Side-chain swaps in a minibinder against a Deinococcus DNA-binding protein

Target, a DNA-binding protein from Deinococcus (possibly one domain of it): MSQSKADLSIPRAVQDNACEGLRLREEHGFGGTEVGEHMAEQLAAGGALSEEEVRHVAQYFPRHAHDNLGQTGEGGDKPSRGYIAWLLWGGDEGRAWSEKAVAALDGEE

Starting binder, 67 residues: QELNPYLDDYVADLVDAAQDYLEAGMSVEEYVEMIRRSVRRDPNLGYNDEVIERARERLAERQAAAA

Predicted complex (target, then binder):
Amino acid sequence: MSQSKADLSIPRAVQDNACEGLRLREEHGFGGTEVGEHMAEQLAAGGALSEEEVRHVAQYFPRHAHDNLGQTGEGGDKPSRGYIAWLLWGGDEGRAWSEKAVAALDGEE
Amino acid sequence: QELNPYLDDYVADLVDAAQDYLEAGMSVEEYVEMIRRSVRRDPNLGYNDEVIERARERLAERQAAAA
Repeated sequence: MSQSKADLSIPRAVQDNACEGLRLREEHGFGGTEVGEHMAEQLAAGGALSEEEVRHVAQYFPRHAHDNLGQTGEGGDKPSRGYIAWLLWGGDEGRAWSEKAVAALDGEE
Repeated sequence: QELNPYLDDYVADLVDAAQDYLEAGMSVEEYVEMIRRSVRRDPNLGYNDEVIERARERLAERQAAAA
């Protein structure tokens, strides 16, 4: 049976984080992959994700928790690639939101 | 045919993230061992040996090409 009518609307904080990730990626010329860029464009546009898309977002964060989420460069004056990528996928707020959304979807099953 | 549609994406993510550490002086081997230790501590990370090995190969290829 088809299921899930969970509201997967993208929170404003997640949209803002994706926008910031895109800005930093453009400014520095690095950070994340093309898939991350497309995800950030989708998140920044708002609206809602599909069930598959929100599960994909939620799975990103544990895989990347070991990344450098701080600064790089001589003197530590540039954001790290890991930090930019984290933002592209929604940042800390995106992690919290996507994990809650997945838990709700799993509870409907 | 794609056998795992996310495999290439996971590899690309590791290669991208590795650059932060390689630029700071970590070797490819040290980076790979860091990832393997992380997986041992948390098996739910979802990186399997194939993803890690492909990332190592791509990083080694990039170093050889840059020489």

The site comprised a helical stretch of the target from E52 to H64, the following loop with H66, D67 and N68, and patches around G32 and R81. The binder's first helix lay across it, presenting D13 to target H64, and D16, D20 and E23 to target R81. Binder Y6, Y10, Y21 and Y47 added packing and hydrogen bonds.

All structures and binding outcomes here are predictions, with no experimental measurements behind them. Each mutant was made from, and compared with, the best design so far, called the working design. Residues below belong to the binder unless marked as the target's.

The first mutant, A17L with E23R, had reduced predicted binding. A17 had only grazed target D67, while E23 had formed a salt bridge with target R81, which an arginine would be expected to repel. No reliable pose emerged to check this.

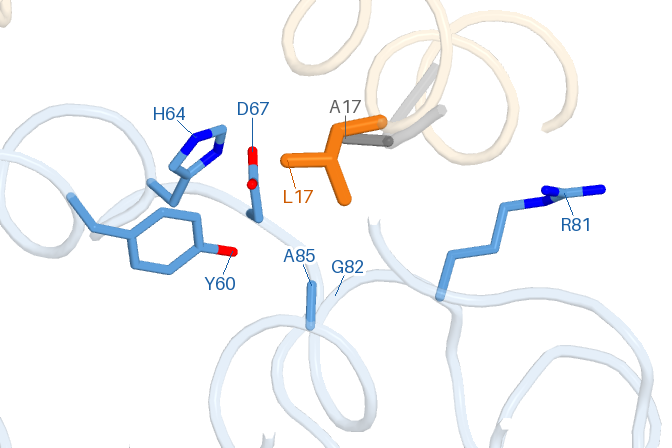
A17L near target H64, D67 and R81, with the old side chain in gray, the new one in orange and target residues in blue. These views use one predicted model apiece and draw its polar contacts as dashes; only those that persist from model to model count as bonds in the text.

Y10R with D20L was predicted to be deleterious. Y10 had hydrogen-bonded to target R63, and D20 had held target R81 by a salt bridge while bonding to the backbone of target R81 and G82. The mutant could not be placed with confidence, but a leucine side chain can make none of those polar bonds.

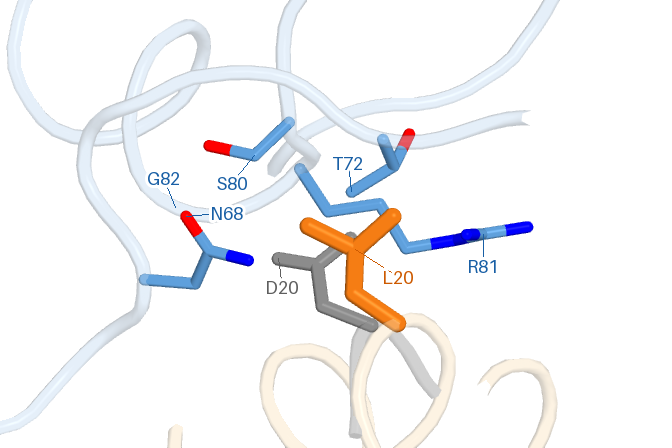
D20L laid onto the earlier design's pose, beside target N68, R81 and G82.

Combining D9G, D20L and L45M was expected to hurt, and the pose was uncertain. Besides removing the D20 carboxylate, it altered the residues resting on target V35 and P62 and put a flexible glycine in a helix. Any of these could have contributed.

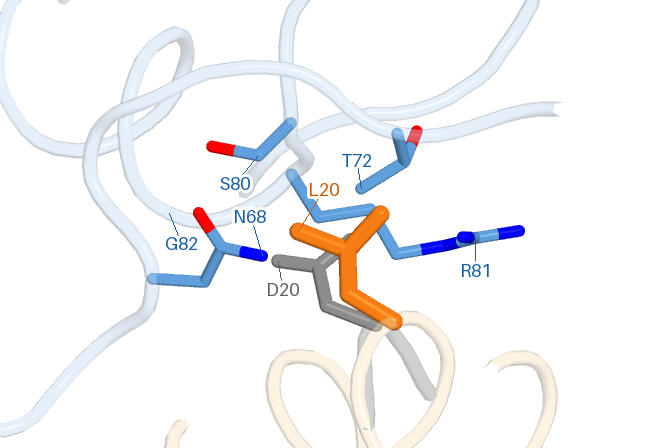
D20L superimposed on the earlier design's pose, near target S80, R81 and G82.

The D20E, Y47T mutant was inferior by the score and gave no dependable pose. Glutamate kept the charge but may have been too long for the backbone hydrogen bonds of D20. Threonine probably could not reach target R63 and H64 as Y47 had.

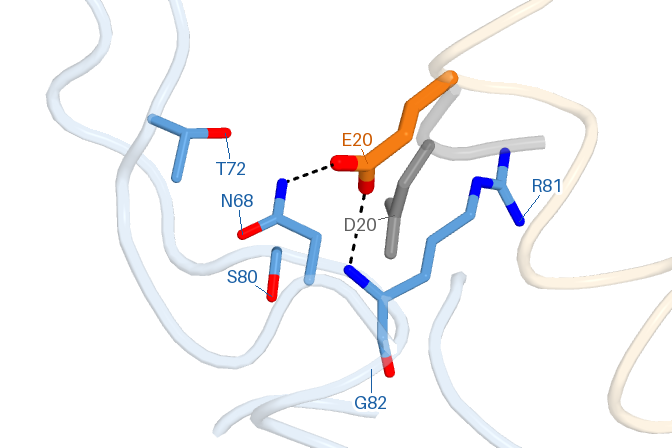
D20E beside target N68, S80, R81 and G82.

Predicted binding was reduced by Y6F, D9W and D13S together. They removed the hydroxyl bonded to target E52, added bulk beside target V35 and shortened the partner of target H64. With no trustworthy model of the complex, the cause stayed open.

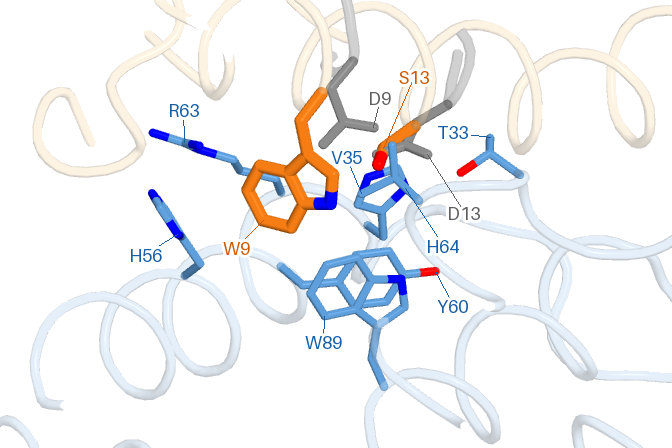
D9W and D13S near target V35, H56 and H64.

D16Y with E23M was predicted to be deleterious. D16 had hydrogen-bonded to the backbone of target G32, and both acids had lain against target R81. Losing negative charge there was a plausible cause, although the new contacts could not be established.

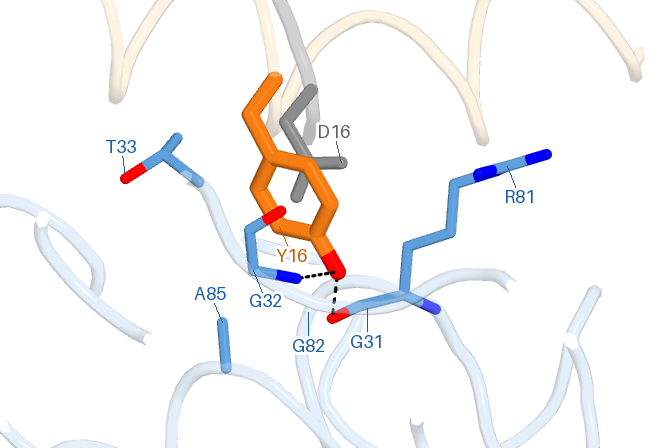
D16Y near target G31, G32 and R81.

D13E with Q19L greatly improved predicted binding and became the working design. Longer by one methylene, E13 kept the hydrogen bond to target H64 while adding a salt bridge to target R63 and packing against target T33. L19 lay on target R81, as Q19 had. Elsewhere, D16 gained contact with target G31, and L45 with target R63. The contacts suggested that glutamate's reach mattered, but the swaps were not tested separately.

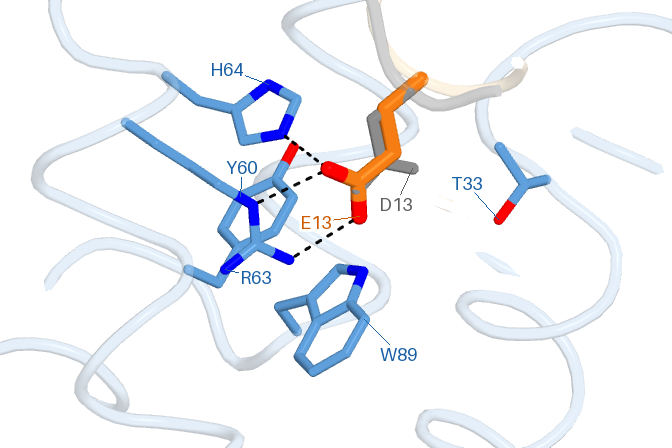
D13E among target T33, Y60, R63 and H64.

The P5K, N44E mutant was inferior by the score. Neither loop position had steadily touched the target, and K5 now formed a salt bridge with target E52. However, D9 and E13 lost contacts with target T33, and D16 with target G31, so the peripheral gain may have come at the expense of the main helix.

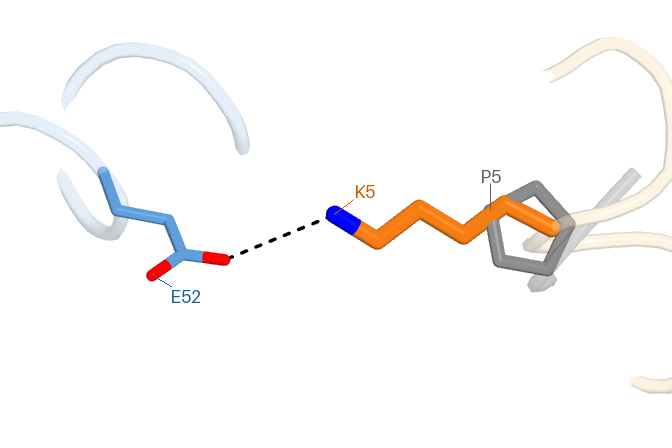
P5K beside target E52.

L7A, M34R and I35V were together predicted to be beneficial, and all were carried forward. On the second helix, M34 had only brushed target H66, whereas R34 donated a hydrogen bond to its backbone. That was a plausible source of the gain, although positions 7 and 35, without lasting target contact before or after, might have acted through the binder's fold.

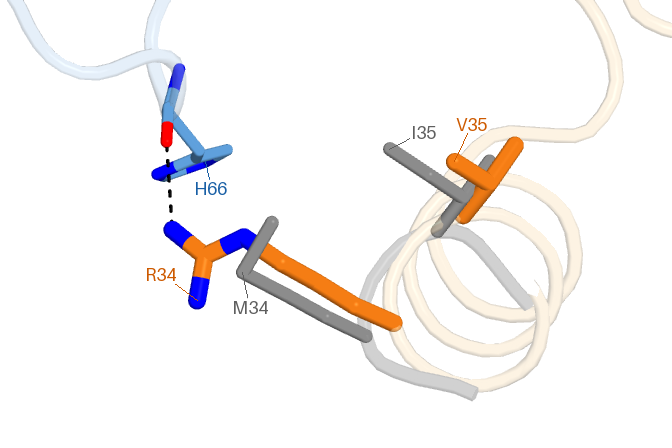
M34R and I35V, shown with target H66.

E13D with L19Q sharply reduced predicted binding. D13 retained a salt bridge with target R63 but lost the hydrogen bond to target H64 and the packing against target T33 and Y60. D9 also lost its bond to target T33, while position 19 stayed on target R81. This reversal supported the value of E13 and L19 as a pair.

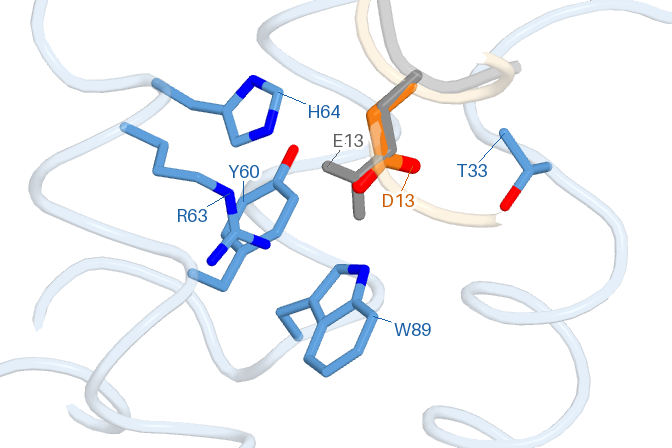
E13D among target T33, Y60, R63 and H64.

D16E with Y21S was expected to hurt considerably. E16 moved its backbone hydrogen bond from target G32 to G31 and gained a salt bridge with target R81. Serine, however, replaced none of the bonds and packing that Y21 had made along target H66 to N68, and A12 left target T33. Loss of the tyrosine seemed the likelier cause.

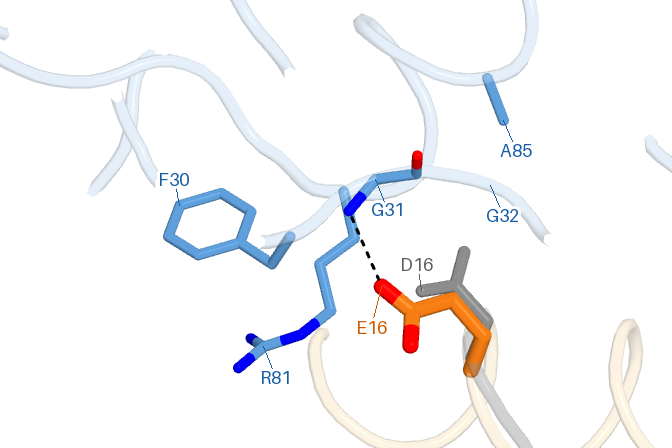
D16E near target G31, G32 and R81.

The Y6L, E23K mutant was far inferior by the score. L6 still rested on target H56, but K23 gave up the salt bridge with target R81 and lay against target E74. Although D16 gained a bridge to target R81, D20 lost contacts with target S80 and G82, and Y21 its packing against target N68. The charge reversal may have loosened this end of the helix.

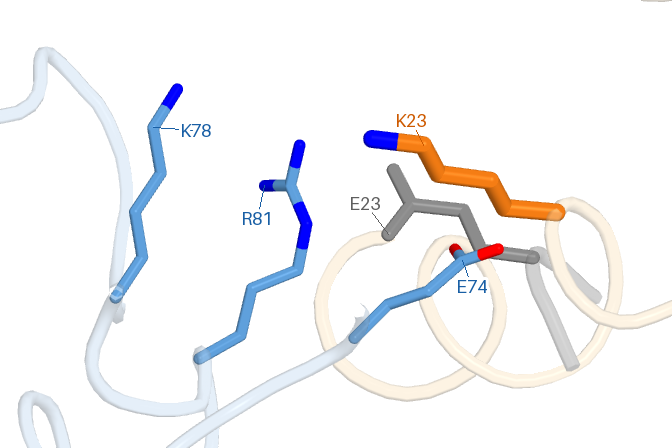
E23K near target E74, K78 and R81.

Predicted binding was greatly reduced with D16Q, S38I and N48M. I38 and M48 made new contacts with target H66 and R63, respectively, but Q16 lost the backbone bond to target G32 and only skimmed the surface. D9 and A12 lost contacts with target T33, and Y10 its hydrogen bond to target R63. The added packing apparently could not offset these losses.

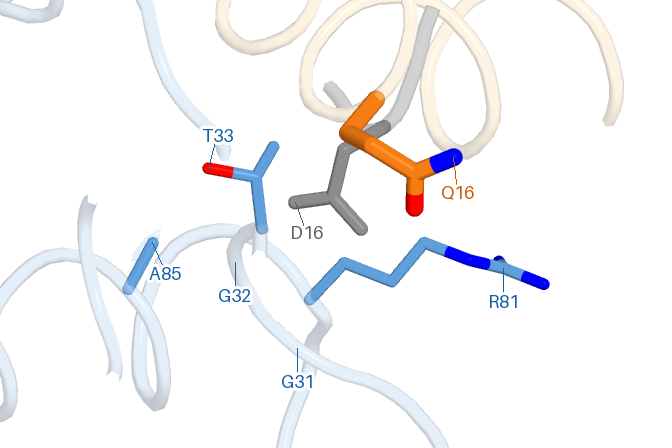
D16Q near target G32, T33 and R81.

E29D with S38I was superior by the score and became the working design. Position 29 made no stable target contact in either form, while I38 offered target H66 a nonpolar surface that serine lacked. This suggested that the preceding mutant had suffered from D16Q or N48M, though S38I was never tested alone.

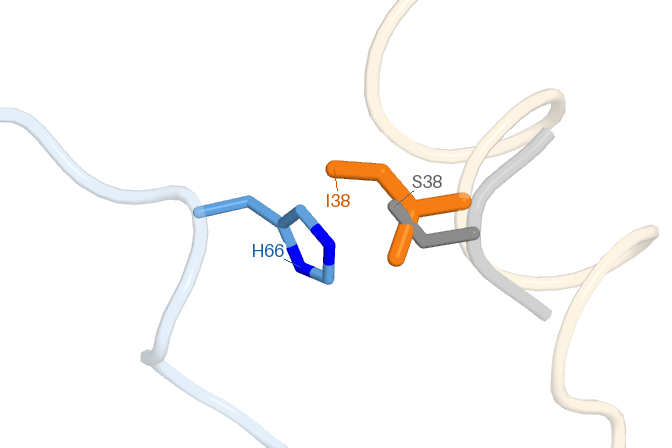
S38I beside target H66.

Y10E, L45R and Y47L were together predicted to be strongly deleterious. E10 formed a salt bridge with target R63, but E13 lost its own, along with its bond to target H64, perhaps because the acids competed. R45 no longer lay on target P62, and L47 lacked the hydroxyl that had bonded to target H64. New contacts from E13 to target T33 and from A17 to target D67 did not appear to compensate.

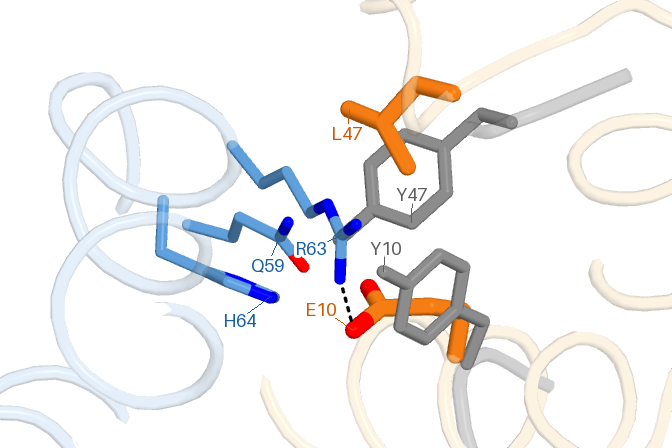
Y10E and Y47L near target Q59, R63 and H64.

Y10Q with D20Y was expected to hurt severely, and no credible pose was found. The swaps removed the ring lying on target R63 and replaced the small acid bonded to target R81 and G82 with a bulky aromatic, which may not have fitted.

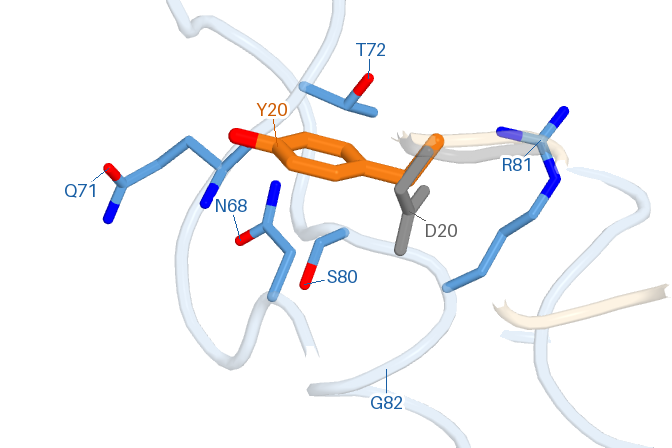
D20Y laid onto the earlier design's pose, near target N68, T72, S80 and R81.

E13K with Y47F greatly reduced predicted binding, and the binder shifted on the target. K13 still packed against target T33, Y60 and H64 and reached target W89, while F47 stayed on target R63. The salt bridge to target R63 was gone, however, and neither position hydrogen-bonded to target H64, suggesting that packing alone was insufficient here.

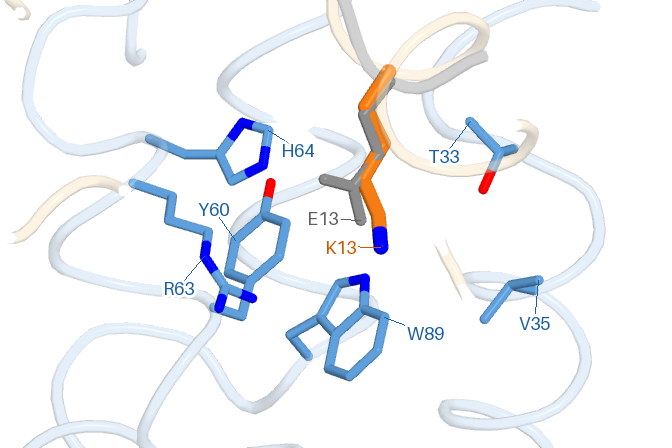
E13K among target T33, Y60, R63, H64 and W89.

The best design overall carried L7A, D13E, Q19L, E29D, M34R, I35V and S38I. It was far superior to the start by the score, and its interface was predicted with confidence.

Final binder: QELNPYADDYVAELVDAALDYLEAGMSVDEYVERVRRIVRRDPNLGYNDEVIERARERLAERQAAAA

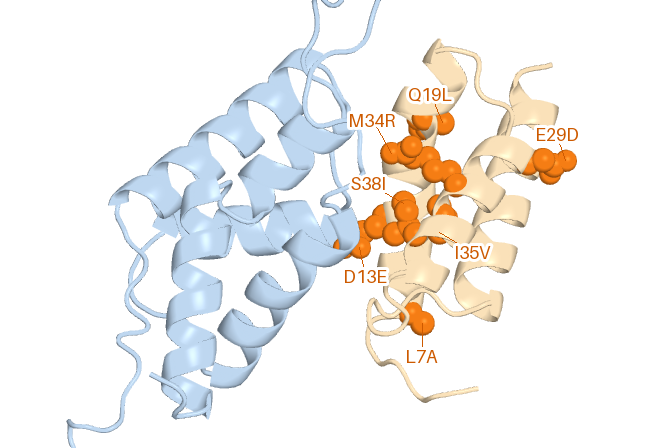
The whole final complex, with the target in pale blue, the binder in pale orange and side chains that differ from the start as orange spheres.

Because every mutant combined swaps, the preferences of single positions remained inferences. The predictions favored an acidic first helix with side chains of matched length: glutamate at 13 for target R63 and H64, aspartate at 16 for the backbone of target G32, aspartate at 20 for target R81 and G82, and glutamate at 23 for target R81. Around these they favored tyrosines that both packed and hydrogen-bonded, at 10 and 47 by target R63 and H64 and at 21 along the target's H66 to N68 loop. Leucines at 19 and 45 rested on target R81 and P62, and arginine at 34 and isoleucine at 38 engaged target H66. The predictions disfavored mutants that neutralized or reversed those acids, shortened E13, lengthened D16 or D20, replaced the interface tyrosines, or gained a new salt bridge while giving up established contacts.